# A minibinder on the beta sheet of 8-oxo-dGTP diphosphatase

The binder covered a surface of beta strands and adjoining loops, near the amino terminus of the 8-oxo-dGTP diphosphatase from Candidatus Melainabacteria. It was a 63-residue helical minibinder that met this surface with its amino terminus, its first two helices and the loop between them.

Target sequence: MQKIVVAGFIVKEGKVLLAKRPKSKKLAPDKYHLPGGHVEYGEDLKSALSRELREEFGIDVEVDEPFFSFSYSTEDAHTIGLVCPAAICSSALDLTLNSETDHIVWSDEATLVQSLRPDDHNFLAAKAGFAKLYSSKTNS

Starting binder: MTLTDEQFRRVEAFIERNPGMLNSPDAVKPLLELIEFGREAPPDLSEEEFDRRAAEVVARAAQ

The two are predicted to dock like this:
Amino acid sequence: MQKIVVAGFIVKEGKVLLAKRPKSKKLAPDKYHLPGGHVEYGEDLKSALSRELREEFGIDVEVDEPFFSFSYSTEDAHTIGLVCPAAICSSALDLTLNSETDHIVWSDEATLVQSLRPDDHNFLAAKAGFAKLYSSKTNS
Amino acid sequence: MTLTDEQFRRVEAFIERNPGMLNSPDAVKPLLELIEFGREAPPDLSEEEFDRRAAEVVARAAQ
């Protein structure tokens, strides 16, 4: 099974989408993350993110080139991942949630710490995403 | 951008031995090139030879 993941930096009105995993038991911590999933065998990065976001939220997105890479490990597992910007292009405004997501929030940069610890790769990726977003909006 | 489990383990082992190459925007291209090397590398390379060539791939991509 492939252990490469892709996540999306999805912005609406200056806020990034964060999703909270439903842990099946109270033993697992409820953690927010940039939404995404595993890259399947034979699948490119952008197609994987598009598929995951459609499955998880019922939305279509335009995916841009990755801007952040990360890894994390547990005792016997190592996950490698990339983060891409993604813009919602479907006509549906409301997200639907499937069994992969318990709750969502839309967070601006200042409030990221309410959902993510500063040493979390999701926080670091979101900060990089906001920096990239501000750079493109302030040029003239 | 897919690896078999065996290819992934070789890439994973390299990353574990070279901590700090990820978790940044600067590491995107190096990671993508490393994954491609993991797909293309001969399966019978020794661990040392794999690591040496992987390090070269990462270093070149970082420039």

Every structure and every effect on binding described here was computed, and none was measured. In each round, substitutions were made in the incumbent, the best design up to that point, and the variant was compared with it.

## The loop and first helix against the sheet

Round 1 made Pro25Asn, and predicted affinity decreased. In the binder's loop, Pro25 had rested against target Phe68, whereas the asparagine variant could not be placed reliably on the target. A polar, more flexible residue probably gave up both the nonpolar contact and the backbone restraint of proline.

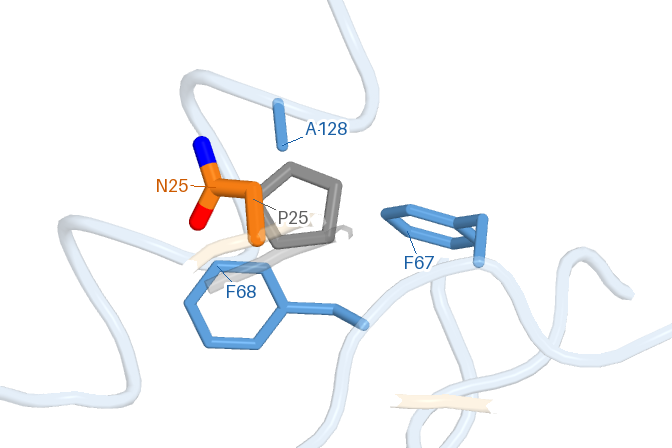
Pro25Asn laid onto the earlier pose near target Phe67, Phe68 and Ala128, with the old side chain gray, the new one orange and target residues blue. Dashes in these pictures mark polar contacts in a single prediction; only those that persist from model to model count as bonds in the text.

With Val28Tyr in round 2, computed binding went down. Val28, further along the loop, had sat against a hydrophobic patch of target Pro66, Phe67, Phe68 and Leu82. The variant's position was uncertain, perhaps because a long aromatic side chain did not fit where compact valine had.

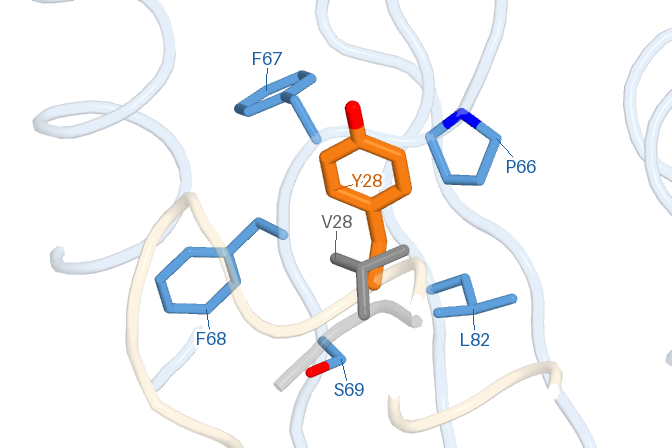
Val28Tyr beside target Pro66, Phe67, Phe68, Ser69 and Leu82.

Round 3 tried Glu16Thr in the first helix, and predicted affinity stayed about the same. The glutamate had only grazed target His78, and threonine made no consistent target contact, so there seemed to have been little to lose. The starting design remained the incumbent.

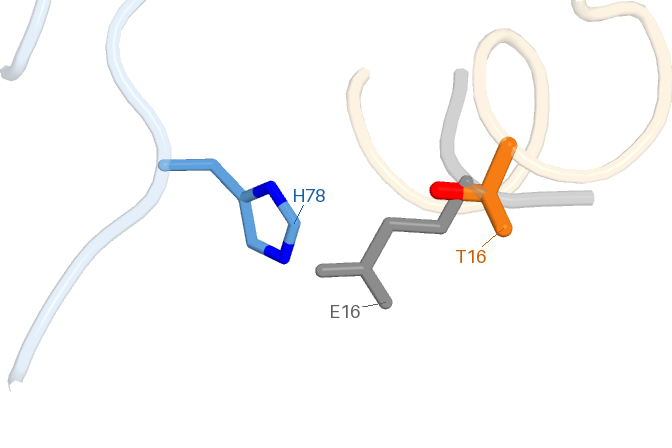
Glu16Thr near target His78.

Glu12Lys/Ile15Phe, in round 4, lowered computed binding. On the first helix, Glu12 had lain against target His78 and Ile15 against target Ile80. The variant had no dependable binding geometry. Either the charge reversal or the bulkier ring could have been responsible, and the pair was dropped.

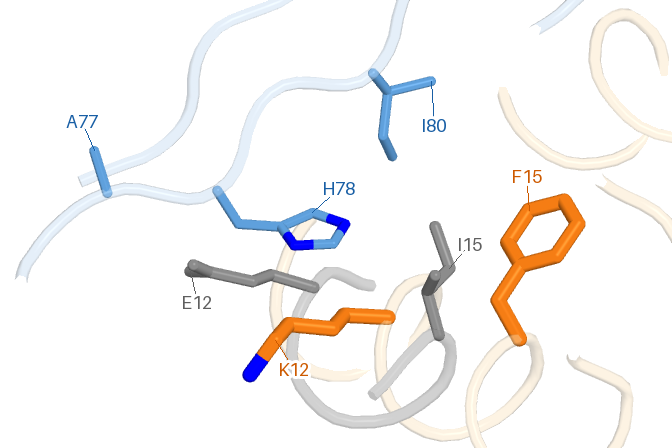
Glu12Lys/Ile15Phe with target Ala77, His78 and Ile80.

## The loop along the target strand

Round 5 introduced Ala27Trp, and predicted affinity increased. Tryptophan only brushed target Ser69, as alanine had at this loop position, while binder Val28 lost its contact with target Leu82. The contacts did not explain the gain. The variant became the incumbent.

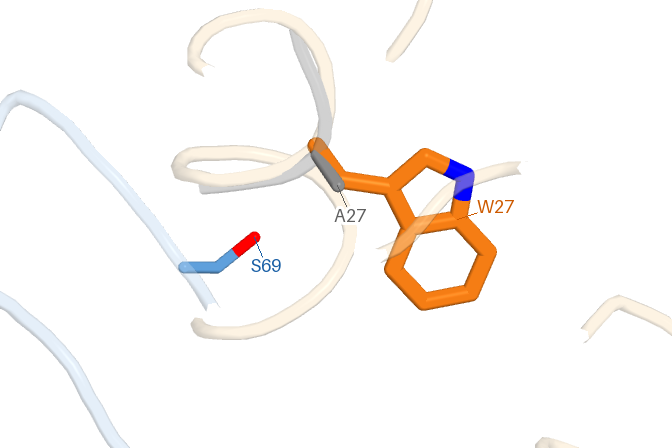
Ala27Trp near target Ser69.

In round 6, Asn23Met sent computed binding sharply down. Asn23 had paired its backbone with that of target Ser69, leaned on target Phe70 and hydrogen-bonded to the backbone of target Ser71. Methionine lacks the amide for that last bond, and no trustworthy pose emerged. The asparagine side chain probably helped hold the loop in register with the strand.

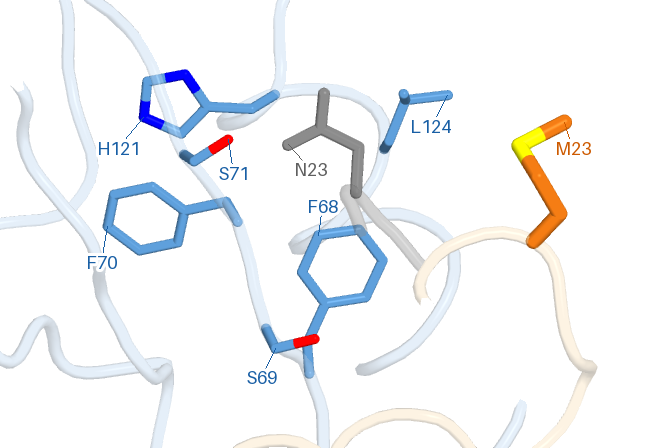
Asn23Met laid onto the earlier pose, with target Phe68 through Ser71, His121 and Leu124.

Predicted affinity decreased greatly with Glu12Thr/Ser24Thr in round 7. Glu12 had contacted target His78, and Ser24 had hydrogen-bonded through its backbone to target Ser69. The variant could not be positioned with confidence. Threonine's branching might have strained the helix or crowded the loop, but the two effects could not be separated.

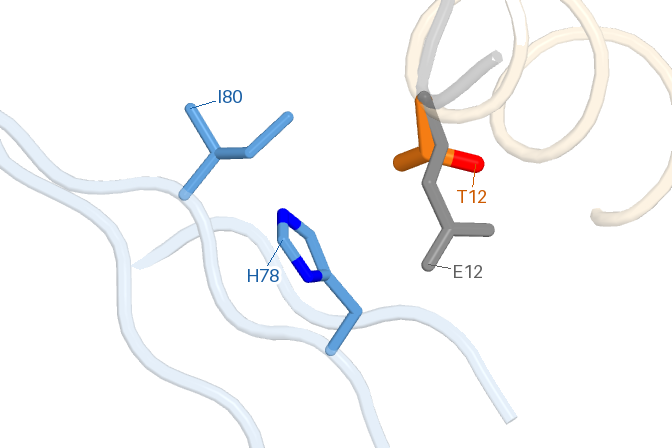
Glu12Thr laid onto the earlier pose near target His78 and Ile80.

Round 8 tested Val28Ala, and computed binding fell a long way. Valine had still covered target Pro66, Phe67 and Phe68, while the alanine variant found no well-defined placement. Since tyrosine had also fared worse, the patch appeared to need a medium-sized hydrophobic side chain.

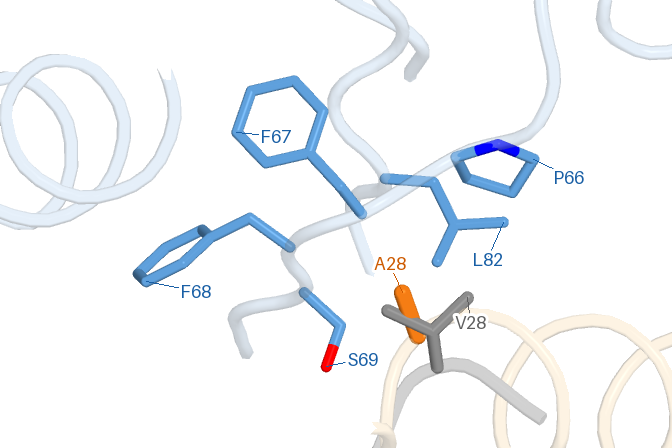
Val28Ala beside target Pro66, Phe67, Phe68, Ser69 and Leu82.

Leu22Thr followed in round 9, and computed binding went up. Threonine kept leucine's contacts with target Phe70 and Ser71 and added a hydrogen bond to Ser71. Its methyl and hydroxyl groups plausibly suited a spot where an aromatic residue adjoined a polar one. Thr22 joined Trp27 in the incumbent.

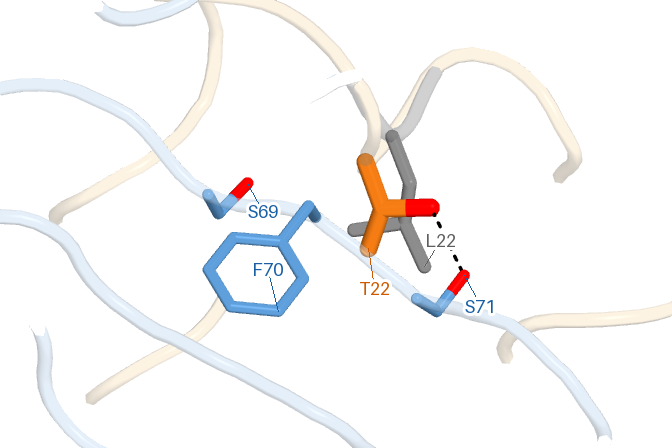
Leu22Thr against target Ser69, Phe70 and Ser71.

## The amino-terminal end and the loop

Round 10 combined Thr2Ser/Phe8Tyr, and predicted affinity increased. Near the binder's amino terminus, Ser2 kept threonine's contact with target Tyr41 but lost the one with target Glu40. In the first helix, Tyr8 lay against target Gln2, Lys3, Ile4, His78 and Ile80, as phenylalanine had. It also formed hydrogen bonds to the backbone of target Lys3, His78 and Ile80 and to the His78 side chain. The new hydroxyl offered a plausible explanation, although neither substitution was tested alone. Both were carried forward.

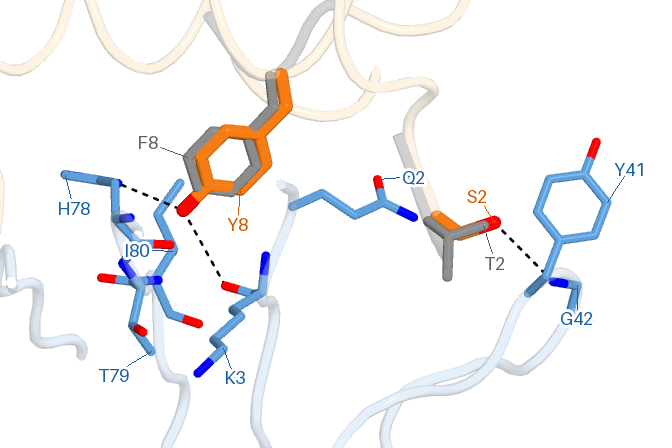
Thr2Ser/Phe8Tyr with target Gln2, Lys3, Tyr41, Gly42, His78, Thr79 and Ile80.

Computed binding dropped steeply with Ser24Met in round 11. Ser24 had been paired backbone to backbone with target Ser69, and the variant's placement was unreliable. Methionine has the same backbone groups, so the loop may have needed a small side chain to adopt its pairing shape. That reading also fit the earlier variant containing Thr24.

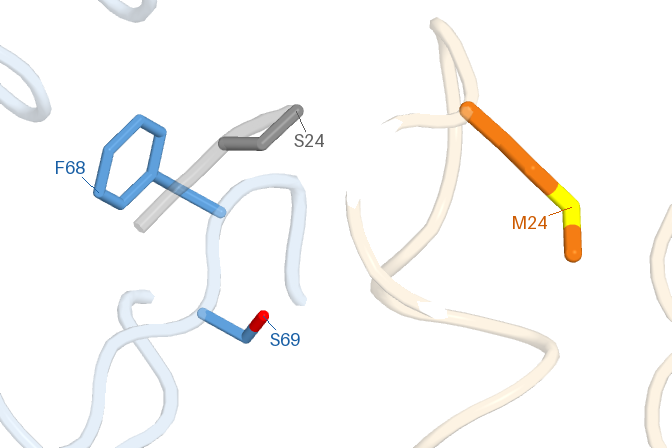
Ser24Met laid onto the earlier pose beside target Phe68 and Ser69.

Round 12 made Leu3Phe/Pro25Ala, and predicted affinity decreased markedly. Phe3 settled against target Ile4, which leucine had scarcely reached, and binder Leu31 gained contact with target Ile80. However, Ala25 only skimmed target Phe67, Phe68 and Ala128, where proline had pressed against the last two. The weaker loop contact may have outweighed the gains, though this pair alone could not show it.

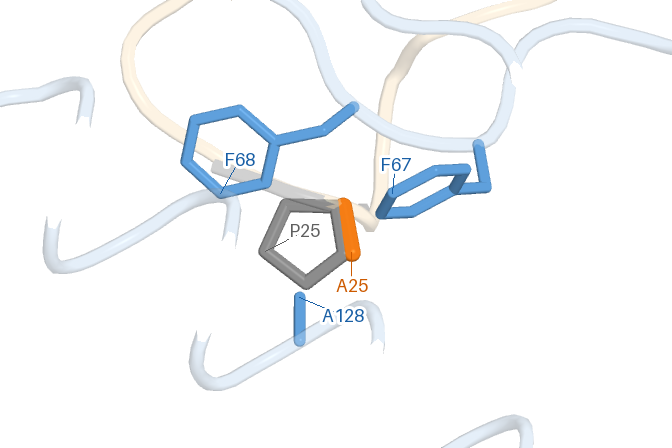
Pro25Ala near target Phe67, Phe68 and Ala128.

## The face around target His78 and the loop

With Glu12Ser in round 13, computed binding went up. Serine kept the contact with target His78 and added a hydrogen bond to it. Binder Ile15 and Glu16 now lay against that histidine too, and binder Ser24 regained a hydrogen bond to target Ser69. Binder Tyr8 gave up its contact and hydrogen bond with the His78 side chain, along with its bond to the backbone of target Lys3. The short serine seemed to let the helix settle around the histidine, and the variant became the incumbent.

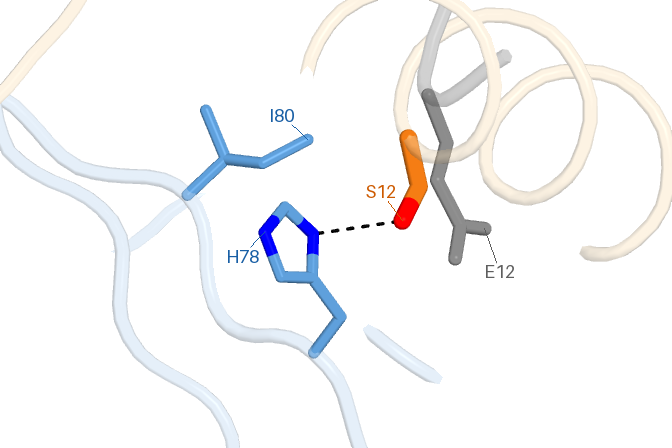
Glu12Ser with target His78 and Ile80.

Round 14 tested Pro25Ala alone, and predicted affinity decreased by a large margin. Proline's firm contact with target Phe68 gave way to glancing ones with target Phe67, Phe68 and Ala128, although binder Tyr8 recovered its bond to the backbone of target Lys3. This substitution could therefore have accounted for the loss in round 12. The results for alanine and asparagine both pointed to the proline ring, as a contact surface, a loop restraint or both.

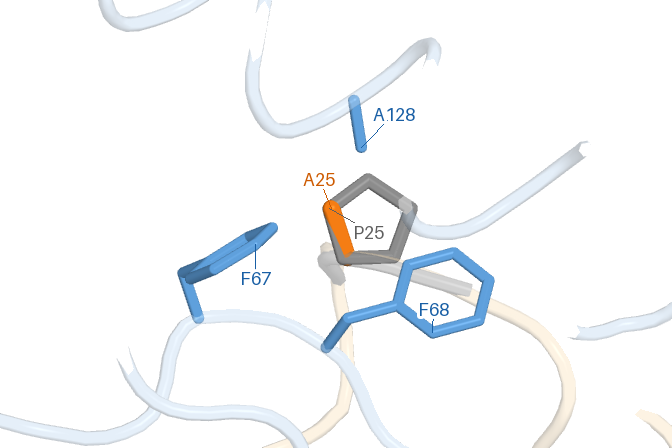
Pro25Ala as a single substitution, near target Phe67, Phe68 and Ala128.

Met21Gln/Val57Arg came in round 15, and predicted affinity increased. In the loop, Gln21 lost methionine's faint contact with target Ser69, and in the third helix neither Val57 nor Arg57 engaged the target consistently. Binder Met1 also parted from target Ile4. Nothing in these contacts accounted for the improvement, and neither substitution could be credited alone. Both entered the incumbent.

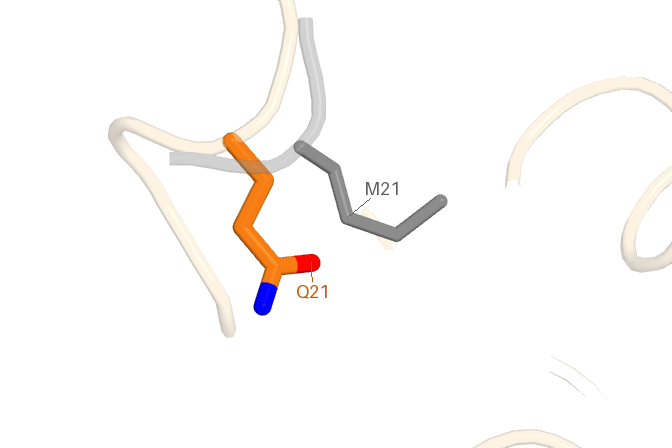
Met21Gln, with no target residue close enough to be drawn.

In round 16, Ser12Asn brought computed binding far down. Asparagine kept serine's interactions with target His78 and added a bond to its backbone. Yet binder Tyr8 lost its own bond to that backbone, and binder Ile15 and Leu31 came away from target Ile80, which binder Ile35 now touched. The larger side chain apparently gained a hydrogen bond at its neighbors' expense. Glutamate had also done less well than serine, as had the paired variants with lysine and threonine, consistent with limited room here.

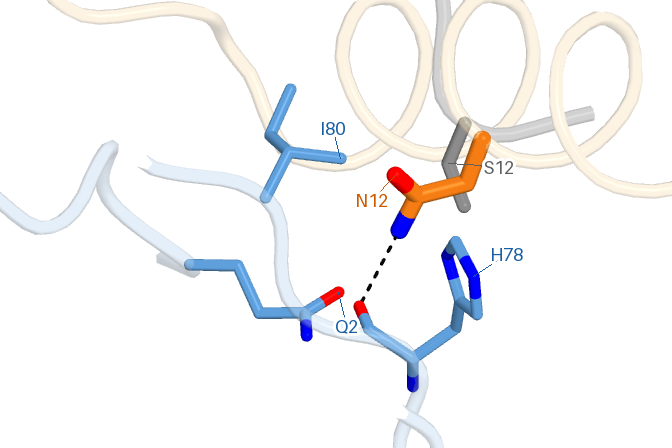
Ser12Asn with target Gln2, His78 and Ile80.

Glu16Gln, in round 17, left predicted affinity essentially unchanged. Glutamine lay against target His78 just as glutamate had, suggesting that the charge mattered little. Binder Met1 traded its backbone bond with target Glu43 for contacts with target Ile4 and Val39. The incumbent kept Glu16.

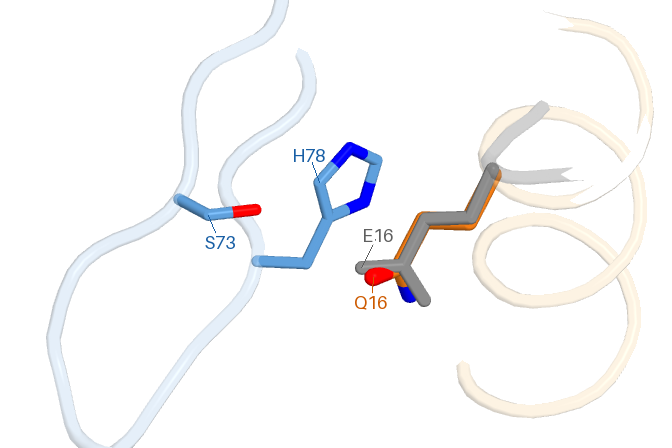
Glu16Gln near target Ser73 and His78.

## The interface as a whole

The best design overall came from round 15 and carried Thr2Ser/Phe8Tyr/Glu12Ser/Met21Gln/Leu22Thr/Ala27Trp/Val57Arg. Its predicted affinity was far higher than that of the starting binder, and its interface was modelled with confidence.

Final binder: MSLTDEQYRRVSAFIERNPGQTNSPDWVKPLLELIEFGREAPPDLSEEEFDRRAAERVARAAQ

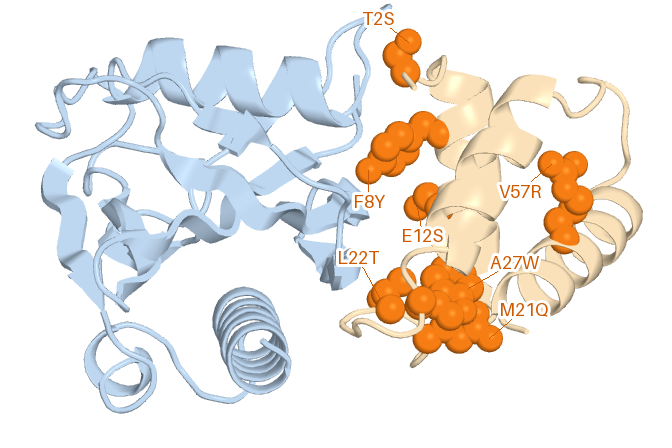
The whole final complex, with the target pale blue, the binder pale orange and side chains that differ from the start shown as orange spheres.

The predictions favored a binder loop paired with the target strand at Ser69. In that loop they preferred threonine at 22 and asparagine at 23 for hydrogen bonds to target Ser71, a small serine at 24, proline at 25 against target Phe68, and a medium-sized valine at 28 on target Pro66, Phe67 and Phe68.

On the first helix they favored a short hydrogen-bonding serine at 12 beside target His78. Tyrosine at 8, introduced together with Ser2, combined an aromatic surface with bonds to the backbone of target His78 and Ile80. Binder Ile15, Leu31 and Leu32 supplied aliphatic cover for target Ile80 and Leu82, though none was varied alone. Binder position 16 was tolerant, and the gains with Trp27 and Gln21/Arg57 had no clear explanation at the interface.

The predictions argued against replacing the binder's Pro25, putting methionine at 23 or 24, making position 28 much larger or smaller, or adding bulk at 12. New hydrogen bonds accompanied better computed binding when the surrounding hydrophobic contacts largely survived.